Changing a minibinder against 3-keto-5-aminohexanoate cleavage protein

The target is 3-keto-5-aminohexanoate cleavage protein from Pseudomonadota: MSKKKFIILARVNEYKMRDLNPHIPFTPEEIARDAVECEKAGAAIIHFHARQPDGAPSYEPEVYLDIARRIRERTDLIIDSTLGQNTIKGDEARSAHIVRMGEDPNARADMAAIDVGSTNLDVYDAANKRFETTEHTYVNTVKTTMFLAERMHANGVRPHLSCWGIPFLRQVDALLDMGVFREPGFVQLCFSGGGIVGGHRCTTDDALAYIRALPTSKKIEWTVNGKECNLLPAATLAMELGGHVSIGIGDYEYAELGYPTNGEIVAYFAKLARAYGRELATPAEARAMLGLPPLDRAITRVAS

The starting binder is: MRRFDFDFDDDDDFSNSLDLILVRKLFEHQGLDDEDFRRFMRRYRRYARRRGESSNFFDLITFFLDEF

Co-folded model of the target and the binder:
Amino acid sequence: MSKKKFIILARVNEYKMRDLNPHIPFTPEEIARDAVECEKAGAAIIHFHARQPDGAPSYEPEVYLDIARRIRERTDLIIDSTLGQNTIKGDEARSAHIVRMGEDPNARADMAAIDVGSTNLDVYDAANKRFETTEHTYVNTVKTTMFLAERMHANGVRPHLSCWGIPFLRQVDALLDMGVFREPGFVQLCFSGGGIVGGHRCTTDDALAYIRALPTSKKIEWTVNGKECNLLPAATLAMELGGHVSIGIGDYEYAELGYPTNGEIVAYFAKLARAYGRELATPAEARAMLGLPPLDRAITRVAS
Amino acid sequence: MRRFDFDFDDDDDFSNSLDLILVRKLFEHQGLDDEDFRRFMRRYRRYARRRGESSNFFDLITFFLDEF
């Protein structure tokens, strides 16, 4: 039985340090090397955060440009830049690097993630029956979401729609109706573990409920993604139901697989997807599926 | 879609769960029949018992992938 091509998005670093998984990439060169390995393993999209050499977050647009240029030189990957830096205040400040990246055709992001709603990110410690914090809310108002979407469209960047729960999908539906977001919508269904109760548990039952809540009157491509949890239950269901996966050691360390590299975790899920009868989408195929223009290069990709 | 037969090992309760449906779908995609599934589950259960672990979905899927 034929199924649509399977898109693998690699989320290579986020804000993770190397204390759990030592393979977290920090520098532009390290990120680009992981991008090459992820593409070889079957990824179509890369998602990254700029980092300082010691692993601290970087907010400098020039670091984003350097990363993007290195990726463009070596891969055909779709570039999905972070946009939801929850430590930066102000809608303009959160999007400044996207505008700057767009000034260089060899560094332009193809898409950037928008969180389509607000959630609490406080961590619950079940062993001690207490919350570690009680006021950690990740705020994304409708106004902020609309501002970020307009900024991205003005810069030729496609919104990648991150959801932390079923109610977020109702806001996605409304913003598609308004034309703030455009079809096909690319929706990320986020799950949360590690005591973060602000998202859904990564179980097959929760994943099914979440998937059934996707807007049915809209053209949607969707991934499942897990923060601080093993994504396998949701990913396996997505493989069977025509979804996609957003995966990487930046989200979870995968001690169960011996602390893999990003390329190795992509290969694991690629092998599973093939076992479910899903052929992997190339970057070019993923562009077509997502309504992105073909990659237009100023410089021919150098063979790796 | 065929329903999997009851597993003879009491440590492994996949009946009517969505996890079980997904494992059955994996075997269908591989062209494997009910007897192949039963043999595989017996091997997996021996493996899990040697490690002092009960069955779980992640270990089962990983064990399957290691076989292929």
């Amino acid at each position: 039985m034929s199924k649509k091509k399977f898109i693998i998005l690699a989320r290579v670093n986020e804000y993770k340090m190397r204390d759990l998984n030592p393979h977290i990439p920090f520098t532009p060169e390290e990120i680009a090397r992981d991008a090459v390995e992820c593409e070889k393993a079957g990824a179509a999209i890369i998602h990254f955060h700029a980092r300082q050499p010691d692993g601290a977050p970087s907010y400098e647009p020039e670091v984003y440009l350097d990363i993007a240029r290195r990726i463009r030189e070596r891969t055909d990957l779709i570039i999905d830049s972070t946009l939801g830096q929850n430590t930066i205040k102000g809608d303009e400040a959160r999007s400044a690097h996207i505008v700057r990246m767009g000034e260089d055709p060899n560094a332009r992001a193809d898409m950037a993630a928008i969180d389509v709603g607000s959630t609490n990110l406080d961590v619950y410690d079940a062993a001690n029956k207490r919350f570690e914090t009680t006021e950690h809310t990740y705020v994304n108002t409708v106004k902020t979401t609309m501002f970020l979407a307009e900024r991205m469209h003005a810069n030729g960047v496609r919104p990648h729609l991150s959801c932390w729960g079923i109610p977020f999908l109702r806001q996605v539906d409304a913003l598609l109706d308004m034309g703030v977001f455009r079809e096909p919508g690319f929706v990320q269904l986020c799950f949360s573990g590690g005591g973060i109760v602000g998202g859904h548990r990564c179980t097959t039952d929760d994943a099914l409920a979440y998937i059934r809540a996707l807007p049915t009157s809209k053209k949607i491509e969707w991934t499942v993604n897990g923060k601080e949890c093993n994504l396998l239950p949701a990913a396996t269901l997505a493989m069977e139901l025509g979804g996609h996966v957003s995966i990487g050691i930046g989200d979870y360390e995968y001690a169960e697989l011996g602390y893999p590299t990003n390329g190795e975790i992509v290969a694991y899920f690629a092998k599973l997807a093939r076992a479910y009868g899903r052929e992997l989408a190339t970057p070019a195929e993923a562009r077509a599926m997502l309504g992105l223009p073909p990659l237009d290069r100023a410089i021919t990709r150098v063979a790796s | 879609m065929r329903r999997f037969d009851f597993d003879f090992d009491d440590d492994d309760d996949f009946s009517n769960s969505l996890d079980l449906i997904l494992v059955r779908k994996l075997f269908e995609h591989q062209g494997l029949d009910d007897e192949d599934f039963r043999r595989f589950m017996r091997r997996y259960r021996r493996y899990a018992r040697r490690r002092g672990e009960s069955s779980n979905f992640f270990d089962l899927i990983t064990f399957f992938l290691d076989e292929f």

All structures and effects on binding here are a model's predictions, and none has been measured.

What does p.Val23Tyr + p.Phe58Lys do to the starting binder? Val23 grazes target Tyr276, while Phe58 rests against target Asn230, Leu232, Glu256 and Leu257. The mutant comes out behind in the prediction and is dropped. Tyr23 remains marginal, and Lys58 trades target Glu256 and Leu257 for Pro233. Binder Phe57 also loses target Leu232, so poorer cover of the nonpolar surface may be responsible.

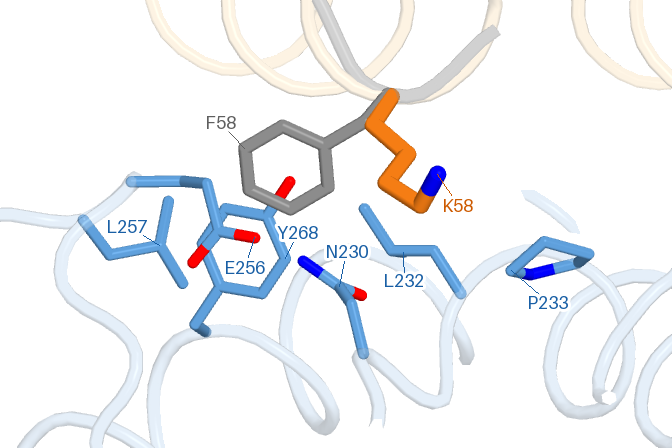
The p.Phe58Lys site, with the old side chain gray, the new one orange, and target residues including Leu232 and Leu257 blue. Dashes in these pictures mark polar contacts in a single prediction; some don't hold up in repeat predictions, and the text doesn't count them.

How does p.Leu26Ala + p.His29Tyr fare? Binder Leu26 touches target Ala275 and Tyr276, and His29 hydrogen-bonds to target Glu240 and the Tyr276 backbone. The pair is computed to be unfavorable. Tyr29 bonds to target Lys3 and Glu240 but loses the backbone bond, and the short Ala26 no longer reaches Ala275. Either loss could matter.

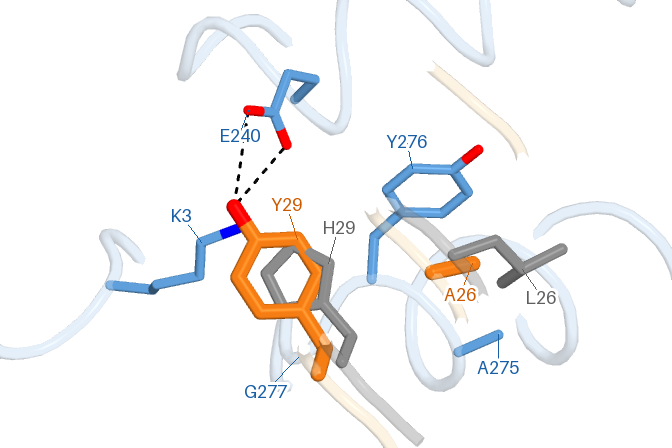
The p.Leu26Ala + p.His29Tyr changes beside target Lys3, Glu240, Ala275 and Tyr276.

What about p.Leu18Pro + p.His29Lys? Binder Leu18 lies against target Thr204, Leu208 and Leu237, while His29 links target Glu240 and Tyr276. This mutant also comes out behind the starting design in the prediction. Pro18 keeps only Thr204, and Lys29 gives up the hydrogen bonds and sits near target Lys3. Lost contacts and repulsion between positive charges are plausible causes.

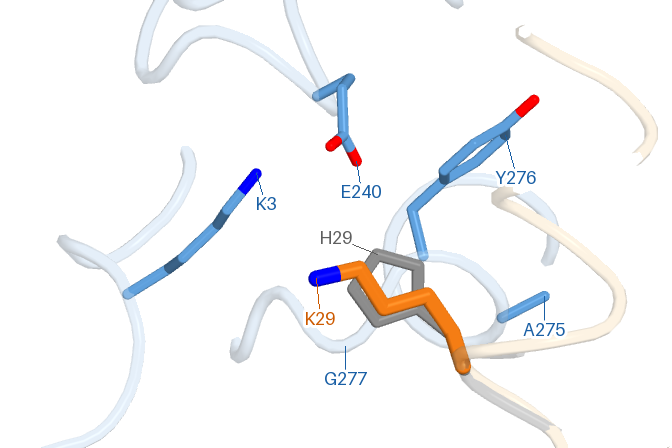
The p.His29Lys change near target Lys3, Glu240 and Tyr276.

What follows from p.Phe57Leu + p.Thr62Asn? In the binder's third helix, Phe57 covers target Leu232, Pro233 and Thr236, and Thr62 hydrogen-bonds to target Tyr268. The combination is computed to be favorable and becomes the best design so far. Leu57 retains Leu232 and Pro233, while Asn62 both bonds to and leans on Tyr268, although binder Leu65 loses target Leu272. The fit may be closer, but neither change can be credited alone.

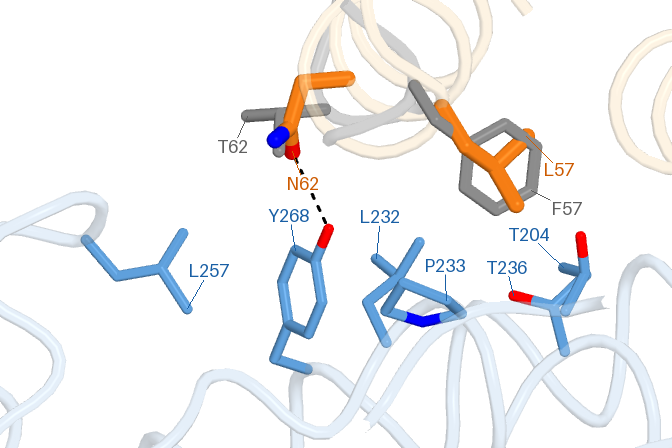
The p.Phe57Leu + p.Thr62Asn changes with target Leu232, Pro233 and Tyr268.

How does this design respond to p.Leu22Val + p.Leu65Asp? Binder Leu22 nestles among target Thr204, Thr236, Leu237 and Glu240, and Leu65 meets target Tyr268 and Lys271. The mutant comes out far behind in the prediction. It cannot be placed reliably on the target, so its contacts are unknown. Shortening one leucine and replacing the other with a charged residue may undermine packing on both helices.

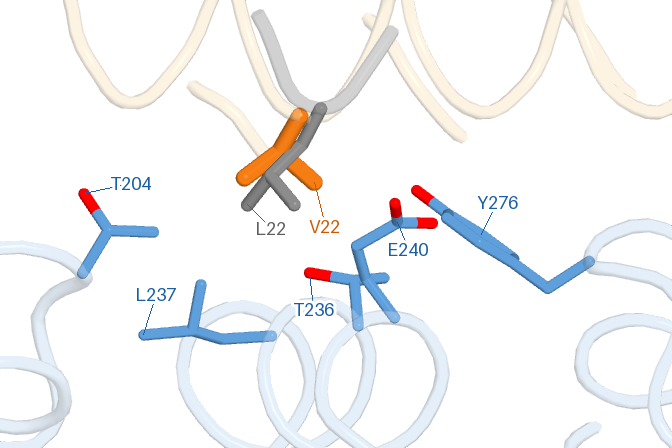
The p.Leu22Val site with target Thr204, Thr236 and Leu237.

What happens with p.Leu22His + p.Phe58Tyr? Binder Leu22 fills the site by target Thr236 and Leu237, and Phe58 the one by target Leu232 and Leu257. The result is computed to be strongly unfavorable, again without a dependable bound arrangement. Polar histidine may suit a leucine's site poorly, though the tyrosine could also contribute.

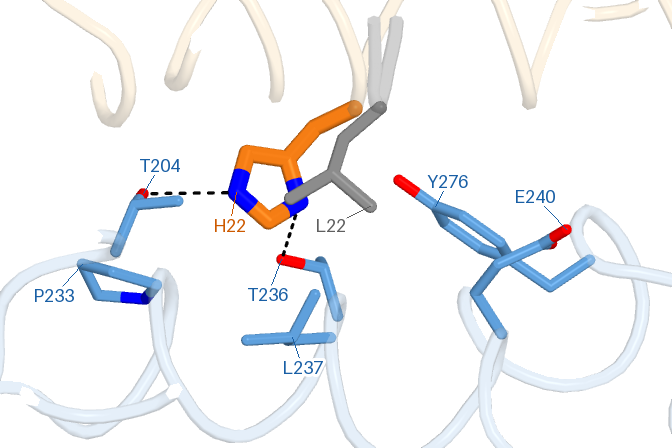
The p.Leu22His site with target Thr236, Leu237 and Glu240.

Where does p.Ser54Pro + p.Phe58Gln + p.Asp59Ser lead? Binder Ser54 and Asp59 have no lasting target contact, while Phe58 touches target Asn230, Leu232, Glu256 and Leu257. In the prediction this mutant comes out ahead, and all three changes are kept. Gln58 retains those neighbors and adds hydrogen bonds to target Asn230 and Tyr268, and binder Leu26 and Leu65 now reach target Leu272. An amide probably suits this partly polar patch, although Pro54 and Ser59, still off the interface, may help indirectly.

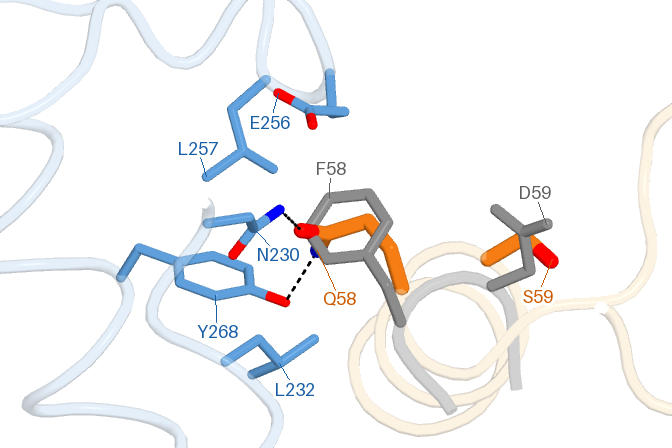
The p.Phe58Gln + p.Asp59Ser changes, shown with target Asn230, Leu232 and Tyr268.

What is the effect of p.Leu18Asp + p.Leu22Asn + p.Val23Lys? Together these binder leucines cover target Thr204, Leu208, Thr236, Leu237 and Glu240, while Val23 brushes target Tyr276. The mutant comes out far behind the best design so far in the prediction. Asp18 only skims the surface, Lys23 makes no lasting contact, and Asn22 hydrogen-bonds to Thr236 and Tyr276 but loses leucine's packing. Polar bonds seem a poor substitute for nonpolar cover here.

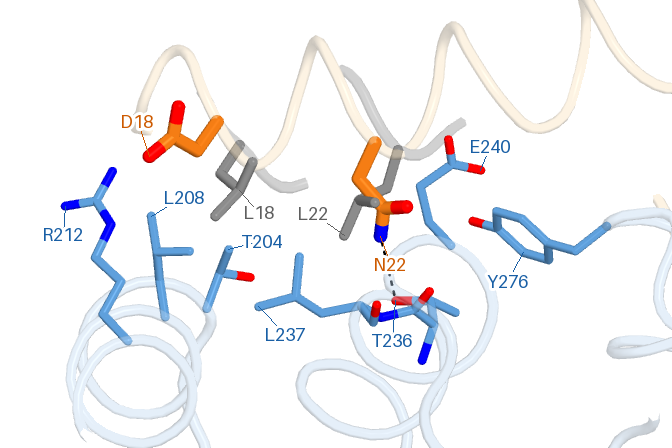
The p.Leu18Asp + p.Leu22Asn changes with target Thr204, Leu208, Thr236 and Tyr276.

How does p.Asp19Tyr + p.Gln58Trp compare? Binder Asp19 hydrogen-bonds to target Thr204, and Gln58 to target Asn230 and Tyr268. These changes are computed to be highly unfavorable. The rings still touch those residues, and Trp58 even reaches target Tyr254, but the hydrogen bonds disappear. Added bulk apparently cannot make up for them.

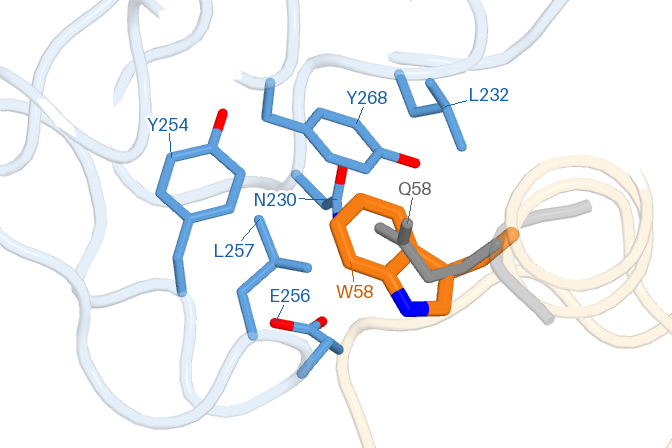
The p.Gln58Trp change among target Asn230, Tyr254 and Tyr268.

What comes of p.Ser55Leu + p.Leu60Ala? Neither Ser55, in a binder loop, nor Leu60, in the third helix, holds a contact with the target. The mutant comes out ahead in the prediction and is carried forward. The new residues also stay off the target, and binder Leu26 loses target Leu272, so the contacts do not explain the gain.

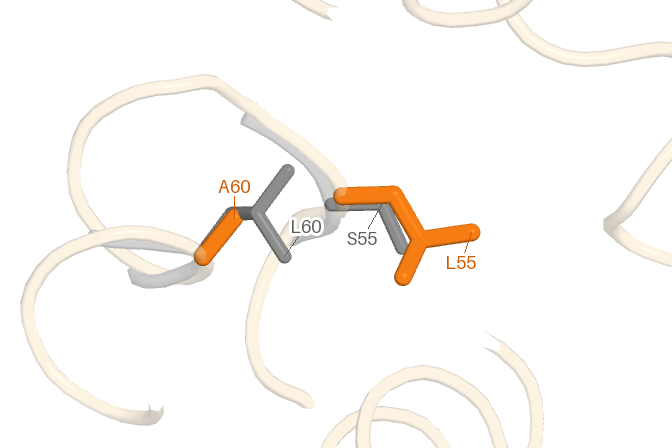
The p.Ser55Leu + p.Leu60Ala changes, with no target residue near enough to show.

What does p.Ser15Asp + p.Leu18Pro do? Binder Ser15 has no regular target partner, while Leu18 spans target Thr204, Leu208 and Leu237. The pair is computed to be unfavorable. Asp15 finds no partner either, Pro18 touches only target Thr204 and Asp205, and binder Leu22 loses target Glu240. Proline probably lacks the reach for the target leucines and may disturb the helix.

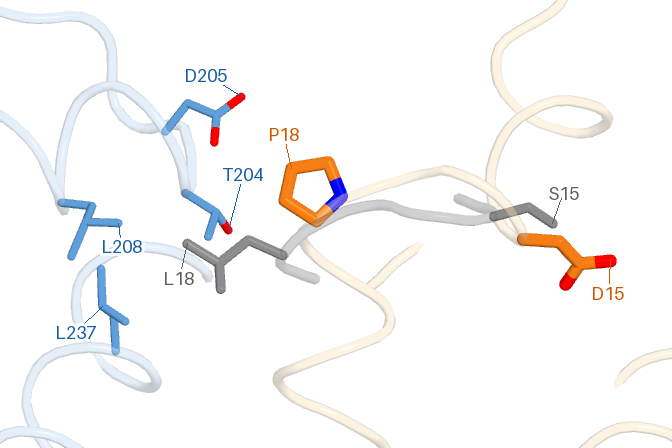
The p.Ser15Asp + p.Leu18Pro changes with target Thr204, Asp205, Leu208 and Leu237.

And p.Leu18Ser + p.Lys25Tyr? Binder Leu18 occupies that same patch, and Lys25 forms a salt bridge with target Glu240. In the prediction, the mutant comes out behind. Ser18 hydrogen-bonds to target Asp205 but leaves Leu208 and Leu237, while Tyr25 touches Glu240 without pairing with its charge. Both losses may count.

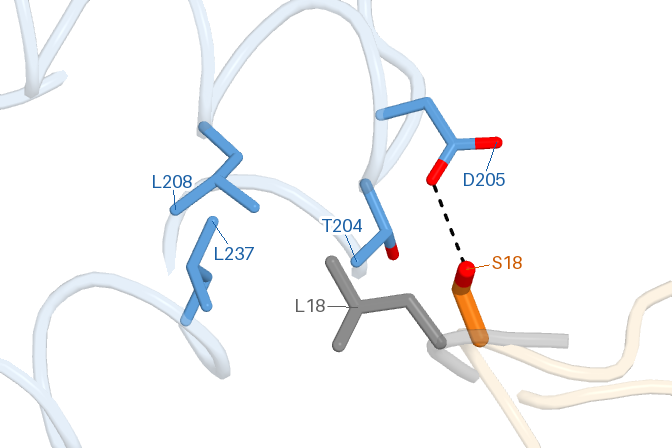
The p.Leu18Ser change near target Asp205, Leu208 and Leu237.

How does p.Leu26Met + p.Leu57Ile + p.Ile61Tyr turn out? Binder Leu26 meets target Ala275 and Tyr276, Leu57 meets target Leu232 and Pro233, and Ile61 meets target Leu232 and Leu272. The set is computed to be strongly unfavorable. Met26 keeps its neighbors and Tyr61 adds target Thr236 and a hydrogen bond to Tyr276, but Ile57 makes only glancing contact. Binder Lys25 loses its salt bridge, and binder Leu65 its backbone bond with target Lys271. The bulky tyrosine may shift the helices, though its effect is not isolated.

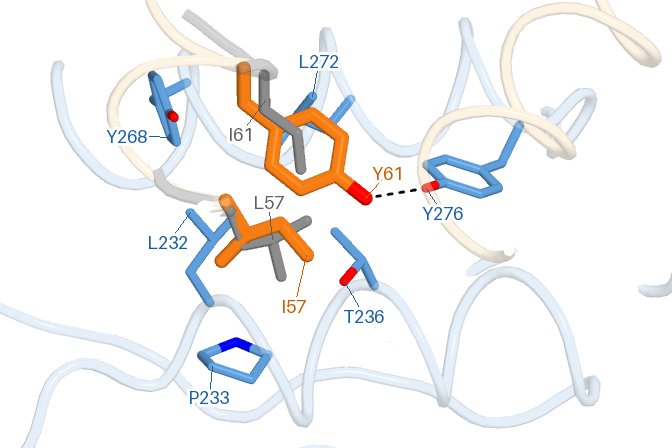
The p.Leu57Ile + p.Ile61Tyr changes with target Leu232, Pro233, Leu272 and Tyr276.

What results from p.Leu18Pro + p.Leu32Phe? Binder Leu18 contacts target Thr204, Leu208 and Leu237, whereas Leu32 sits in a loop off the interface. This mutant comes out behind in the prediction. Phe32 gains no lasting contact, and Pro18 again exchanges the target leucines for Asp205, which supports a need for leucine's nonpolar reach.

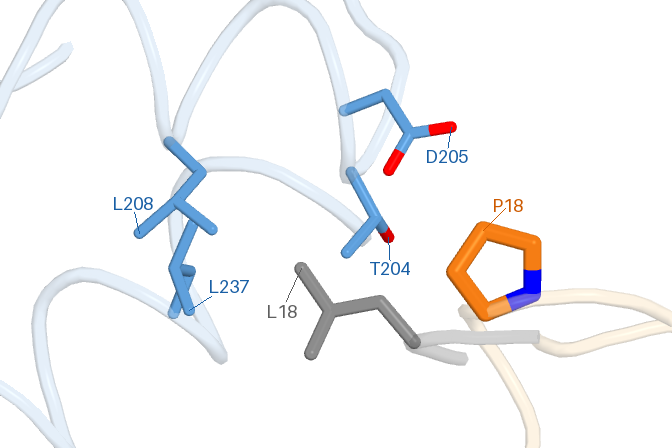
The p.Leu18Pro change beside target Thr204, Asp205, Leu208 and Leu237.

The best design overall carries p.Ser54Pro + p.Ser55Leu + p.Phe57Leu + p.Phe58Gln + p.Asp59Ser + p.Leu60Ala + p.Thr62Asn. It comes out far ahead of the start in the prediction, with a confidently modelled interface.

Its sequence is: MRRFDFDFDDDDDFSNSLDLILVRKLFEHQGLDDEDFRRFMRRYRRYARRRGEPLNLQSAINFFLDEF

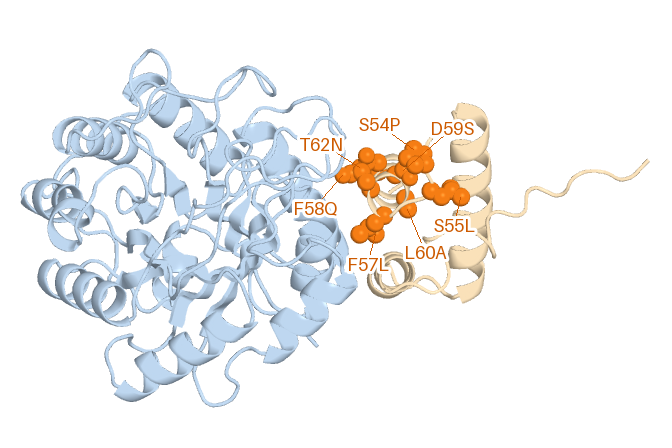
The whole final complex, with the target pale blue, the binder pale orange and side chains that differ from the start as orange spheres.

On the binder's first helix, the predictions favor leucines at 18, 22 and 26, covering the target surface around Leu208, Leu237 and Tyr276. They also favor keeping polar partners alongside: Asp19 for target Thr204, Lys25 for target Glu240, and His29 for Glu240 and the Tyr276 backbone. On the third helix, they favor aliphatic Leu57, Ile61 and Leu65 across target Leu232, Pro233 and Leu272, with amides at 58 and 62 bonding to the patch formed by target Asn230 and Tyr268.

Because every mutant combines changes, these preferences are inferences. The predictions argue against proline or small polar residues at binder position 18, smaller or polar residues at 22, aspartate at 65, lysine at 29 or 58, and large rings that crowd position 61 or replace the hydrogen-bonding side chains at 19 and 58.